# Shaping a minibinder against a ribonuclease P protein

The binder covers a mostly helical patch on the Corynebacterium ribonuclease P protein component, where small nonpolar side chains lie among positively charged ones. Every structure and binding effect described here is predicted by computation rather than measured.

Target sequence: MLAPEHRLRSSALFSTVVKKGARKGSRTLVVHLWTPEPGPDAPLELTGGPRAGLIVSKAVGNAVVRHAVSRKLRAVLATIIDEDATAASPQLQETSFVVVRALPGSAEASSKELESDVRRCLSRLSR

Starting binder, 79 residues: QDEGAMEAMQAEYDEMKEFFAFAYPDLAKKMDPEDVKDLEAAMAAESSEAFNRFLDKYMDKYFDLFMENAKKFAKYKKQ

Here is the predicted structure of the unmutated complex.
Amino acid sequence: MLAPEHRLRSSALFSTVVKKGARKGSRTLVVHLWTPEPGPDAPLELTGGPRAGLIVSKAVGNAVVRHAVSRKLRAVLATIIDEDATAASPQLQETSFVVVRALPGSAEASSKELESDVRRCLSRLSR
Amino acid sequence: QDEGAMEAMQAEYDEMKEFFAFAYPDLAKKMDPEDVKDLEAAMAAESSEAFNRFLDKYMDKYFDLFMENAKKFAKYKKQ
Repeated sequence: MLAPEHRLRSSALFSTVVKKGARKGSRTLVVHLWTPEPGPDAPLELTGGPRAGLIVSKAVGNAVVRHAVSRKLRAVLATIIDEDATAASPQLQETSFVVVRALPGSAEASSKELESDVRRCLSRLSR
Repeated sequence: QDEGAMEAMQAEYDEMKEFFAFAYPDLAKKMDPEDVKDLEAAMAAESSEAFNRFLDKYMDKYFDLFMENAKKFAKYKKQ
């Protein structure tokens, strides 16, 4: 669902986004958003974004539950990134890195609820 | 990293194998017979990739059934 060019692949970048990014949470998840300034020390993935990744730990549930949550969140992120690319007021930039961390509350959440939560968090991060 | 990644993949496979073995009687009873053939093929393939493809194909159709069994499995594992 999420296109390869929009996937966050580096474990180092995951850690950096979580540590340096701004964050907003909901009952079901936390969204980290990091939009670094370009420069010689900037990540190689600074163009072609935004790039998104997921953290779905064992605290969320067993492997089946984690698979279900990951599948829903990848679809949600793909939808949001596609919409944002043509939005009049984009919330994400080509240089943006997004990490969504699922919380235990996500295990029972619908795709619609997860989408609402991600959108609300992104809106609050854009203020 | 190679050894740790292989161990993590094996642990995920073992958990999925155990879950589907636990859930199989209920899944086989309630799923359409043609879909059960896909479940049995995934269980026979002995890979987490096969289980993940099965879940991708059937998660929407059988979401409540899978989640009910995941909840039961979690209680079973606590004992």

The binder's first helix meets target residues N62, A63, V64 and R66, while its third helix meets N62, V64, H67, A68, R71 and K72. Each candidate is made from the incumbent, the best design so far, and compared with it. Substitutions carry forward only when a candidate replaces the incumbent.

## 1. Candidate E12R

E12R is predicted to be harmless, but brings no gain. In helix 1, binder E12 only grazes target A63, and arginine finds no lasting partner. The pose shifts, bringing binder A11 against target A63 while binder E15 loses its packing with target N62. These changes may offset each other.

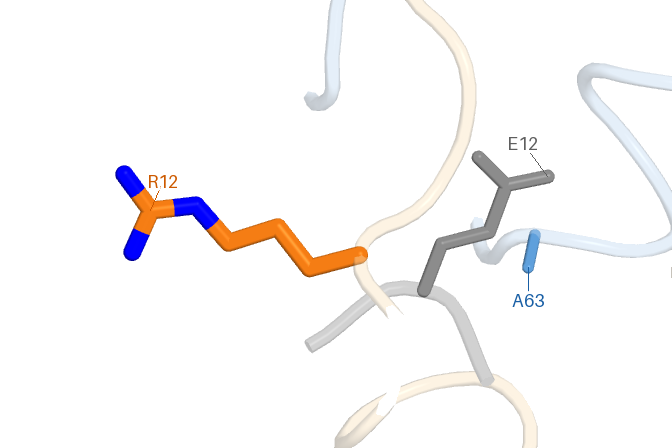
E12R near target A63, with the old side chain gray, the new one orange and the target blue. Throughout, dashed lines are the polar contacts of just the one model drawn; the text counts only contacts that most of the models share.

## 2. Candidate D32S/N52R

D32S/N52R is expected to leave affinity about the same. Binder position 32, in a loop, has no steady target contact either way. In helix 3, arginine loses N52's hydrogen bond to target H67 but still rests against that residue in a shifted pose, so the bond appears dispensable here.

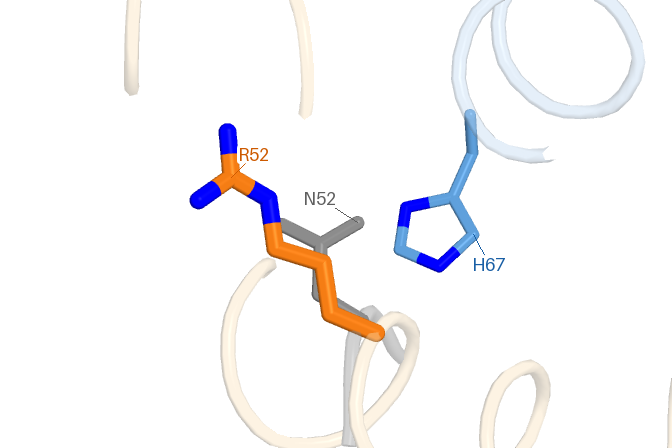
N52R beside target H67.

## 3. Candidate L55H/A70E

The pair L55H/A70E is predicted to be harmful. In the incumbent's third helix, L55 lies against target V64 and H67, and the backbone of A70 hydrogen-bonds to target N62. Both substitutions add polarity where nonpolar side chains may fit better, but the candidate has no reliable pose to show which matters.

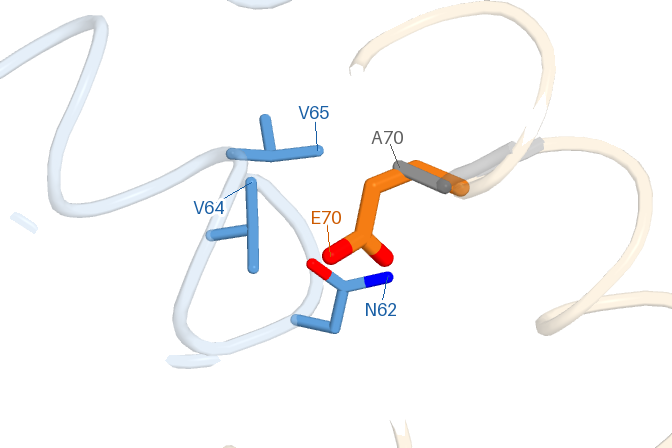
A70E laid onto the incumbent's pose, with target N62, V64 and V65.

## 4. Candidate E34D

Predicted affinity holds steady with E34D. This helix 2 side chain becomes shorter and keeps its negative charge, and neither version engages the target consistently.

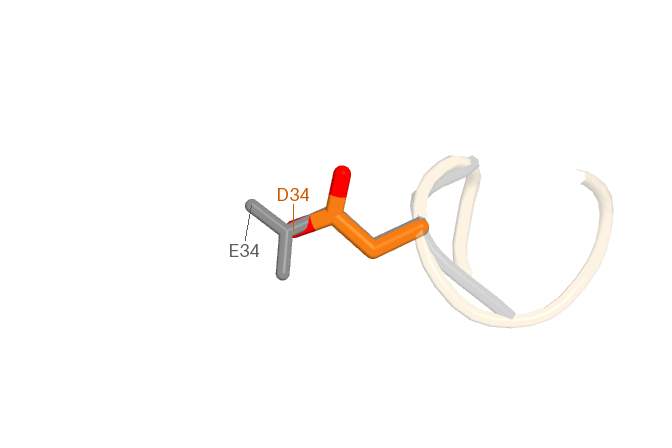
E34D, with the old binder laid onto the new pose and no target residue close enough to draw.

## 5. Candidate D60I/F63M

D60I/F63M is predicted to be neutral, so the incumbent stays. In helix 3, binder position 60 trades a salt bridge with target R71 for packing against the same arginine. Methionine at 63 keeps phenylalanine's contact with target K72 and also reaches A68. The added packing may compensate for the lost charge pair.

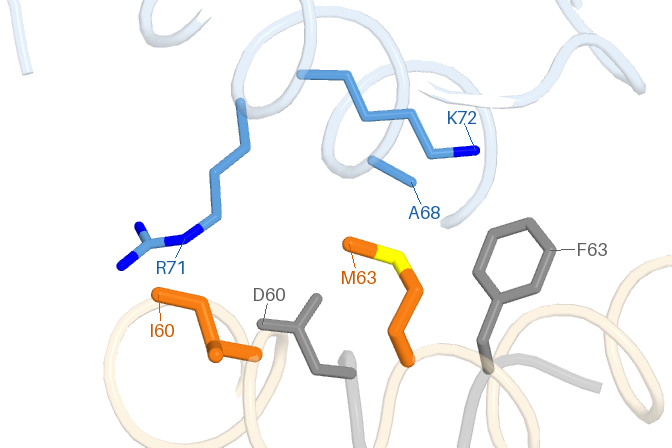
D60I and F63M with target A68, R71 and K72.

## 6. Candidate E12L/F63L

E12L/F63L is expected to reduce affinity. Binder E12 had only a glancing contact with target A63, whereas F63 lay against target K72. Leucine might cover the lysine's long hydrocarbon stem less well than a ring or a flexible methionine. With an uncertain pose and two substitutions, that remains a guess.

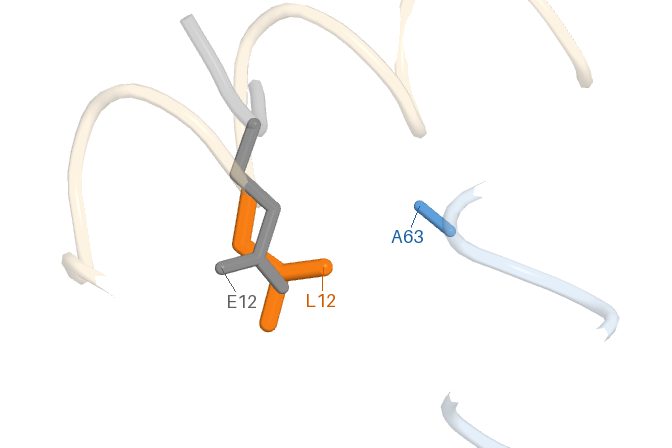
E12L near target A63.

## 7. Candidate E15M/A70I

A loss of affinity is predicted for E15M/A70I. Binder E15 touches target N62 and A63, hydrogen-bonds to the A63 backbone and forms a salt bridge with R66. Methionine lacks the carboxylate behind those polar bonds, and isoleucine may crowd binder position 70's approach to target N62. No dependable pose emerges, and either substitution could be responsible.

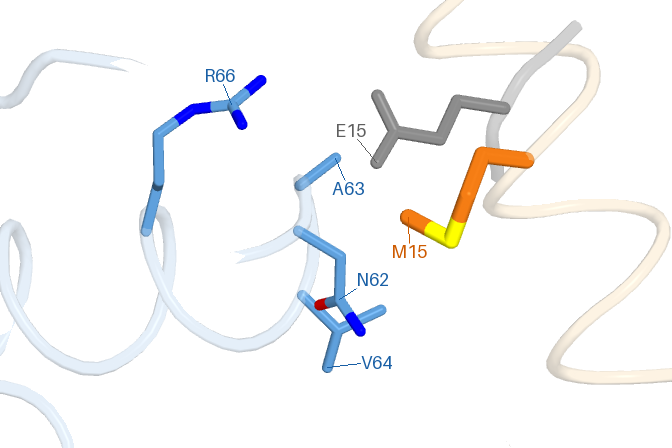
E15M with target N62, A63, V64 and R66.

## 8. Candidate D2S

D2S is predicted to make little difference. Binder D2 sits in the N-terminal loop without a stable target partner, which fits that outcome, although the candidate's own placement on the target is uncertain.

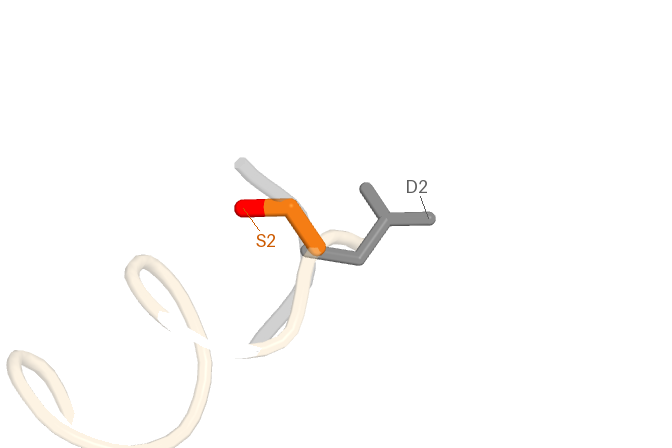
D2S laid onto the incumbent's pose, with no target residue within drawing range.

## 9. Candidate E15R/F63I

Together, E15R/F63I are predicted to be harmful. Arginine reverses the charge that paired binder E15 with target R66, plausibly turning attraction into repulsion. Isoleucine removes the ring that met target K72. The new contacts cannot be established, nor the two effects separated.

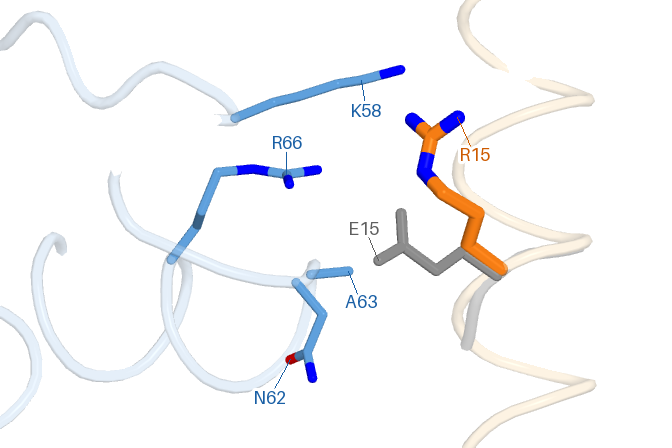
E15R laid onto the incumbent's pose, with target K58, N62, A63 and R66.

## 10. Candidate E46G/F63Y

E46G/F63Y is expected to enhance affinity greatly, and this candidate becomes the incumbent. Tyrosine preserves the ring packing between binder position 63 and target K72, and its hydroxyl allows a new hydrogen bond to that lysine. Binder loop position 46 makes no sustained target contact before or after. The added bond is the most visible explanation, but neither substitution is tested alone, and both carry forward.

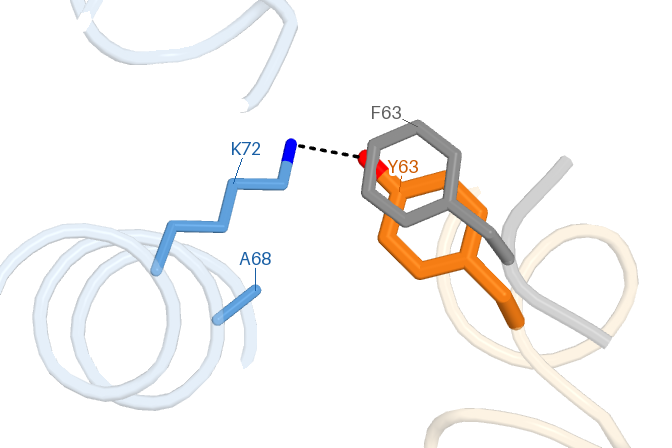
F63Y with target A68 and K72.

## 11. Candidate A70E

On its own, A70E is predicted to be very harmful. Binder A70 sits close enough to target N62 to hydrogen-bond through its backbone. Glutamate has the same backbone, so the trouble probably comes from fitting a longer, charged side chain into that space. No trustworthy pose is available to confirm this.

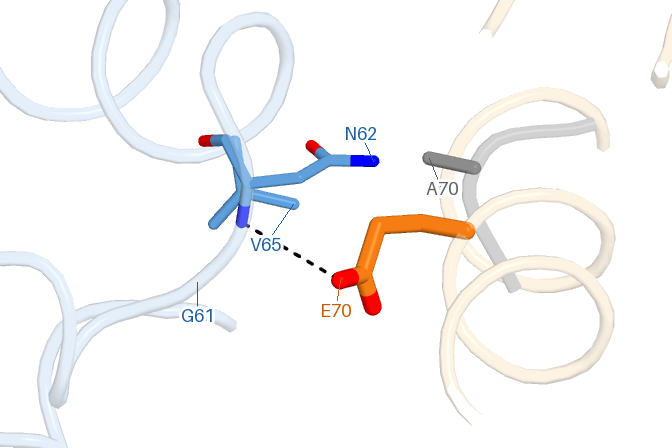
A70E with target G61, N62 and V65.

## 12. Candidate M16L

M16L is predicted to be helpful and joins the incumbent. Leucine in helix 1 rests on target A63, as methionine did. The contact changes lie in helix 3, where binder M67 moves from target V64 to V65 and binder A70 gains packing against V64. The more compact leucine may let the two helices settle more snugly on this nonpolar patch.

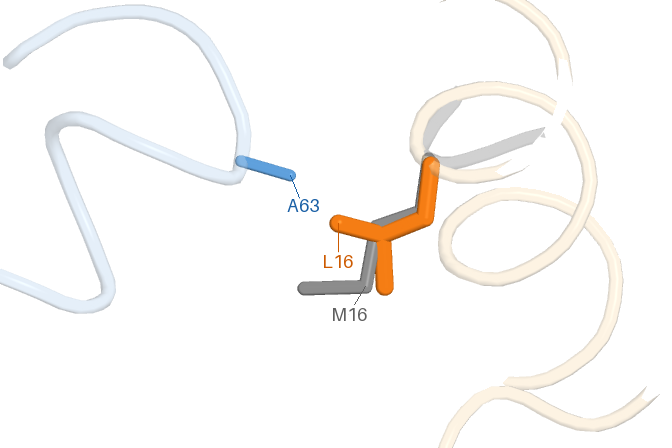
M16L beside target A63.

## 13. Candidate E15P/A70Q

A large drop in affinity is expected from E15P/A70Q. Proline removes the carboxylate linking binder position 15 to target A63 and R66, and it tends to disrupt helices. Glutamine adds bulk where binder A70 meets target N62 and V64. Either could explain the loss, and the candidate cannot be placed reliably.

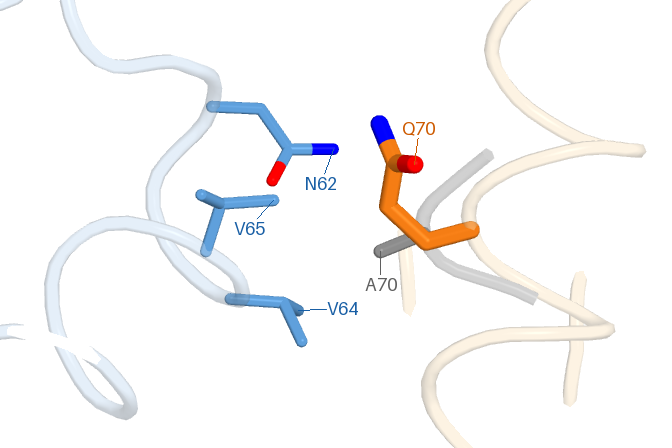
A70Q with target N62, V64 and V65.

## 14. Candidate E15W

E15W is expected to reduce affinity sharply. Tryptophan lies against target N62 and V64, but loses glutamate's hydrogen bond to A63 and salt bridge with R66. Farther away, binder D56 loses both bonds to target R71, and binder M67 leaves target V65. Binder E12 picks up a salt bridge with R66 and binder L55 gains contact with V64, apparently too little to compensate. This lone substitution suggests that E15 helps position the whole interface.

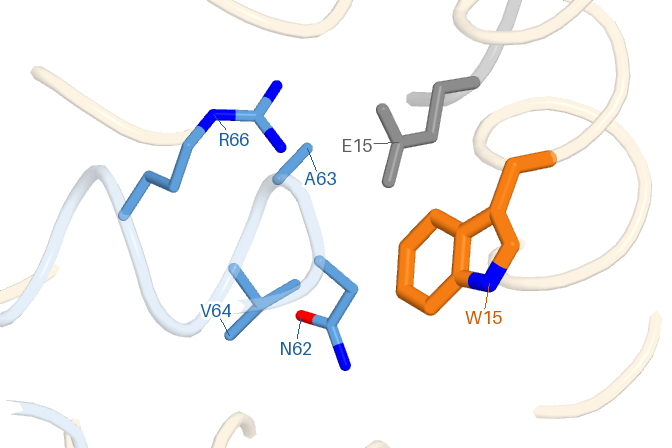
E15W with target N62, A63, V64 and R66.

## 15. Candidate D56S/A70G

D56S/A70G is predicted to be strongly harmful. In helix 3, binder D56 hydrogen-bonds to target H67 and holds R71 through a salt bridge and a backbone hydrogen bond. Serine cannot supply the charge. Glycine removes the methyl group with which binder A70 can meet target V64, and may loosen the helix. The pose is unresolved, as is each substitution's share of the loss.

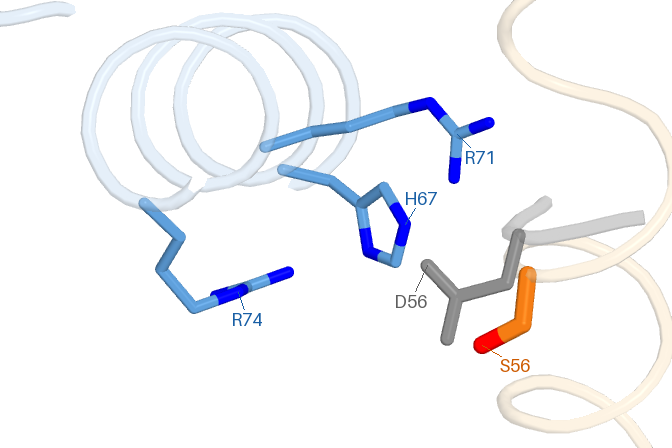
D56S laid onto the incumbent's pose, with target H67, R71 and R74.

## 16. Candidate Q1P/V36M

Q1P/V36M is expected to enhance affinity, and both substitutions are kept. Neither binder position, at the N-terminus or in helix 2, touches the target steadily before or after. The contacts do not explain this gain.

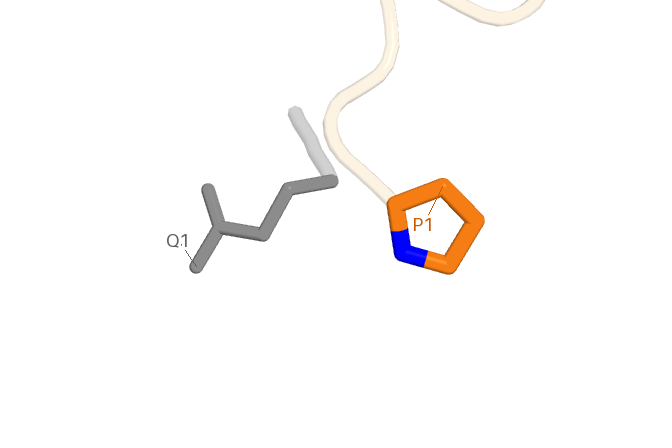
Q1P, with no target residue near enough to draw.

## What this target wants from a binder

The best design carries Q1P/M16L/V36M/E46G/F63Y and is predicted to bind far better than the starting one.

Final sequence: PDEGAMEAMQAEYDELKEFFAFAYPDLAKKMDPEDMKDLEAAMAAGSSEAFNRFLDKYMDKYYDLFMENAKKFAKYKKQ

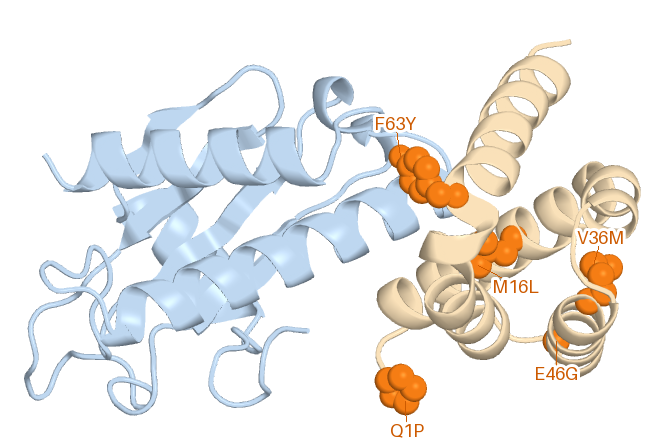
The final complex, with the target pale blue, the binder pale orange and side chains that differ from the start as orange spheres.

The predictions favor acidic side chains facing the target's arginines. Binder E15 pairs with target R66 and bonds to the A63 backbone, while binder D56 links target H67 and R71. Binder N52 and D60 meet those same two residues but appear more tolerant of replacement. Binder K71 adds a salt bridge to target E108, which no candidate tests.

Nonpolar side chains supply much of the modelled packing: binder L16 on target A63, F19 on V64, M67 on V65, L55 on H67, and M59 across H67, A68 and R71. At binder position 63, the favored design has tyrosine, which both covers and hydrogen-bonds to target K72, though it arrives together with E46G. At position 70, alanine seems to offer enough side chain to touch target V64 while letting the backbone reach N62.

The predictions argue against replacing binder E15 or A70, most directly for E15W and A70E. On the weaker evidence of paired substitutions, they also disfavor removing the charge at 56, placing histidine at 55, or using a branched aliphatic side chain at 63.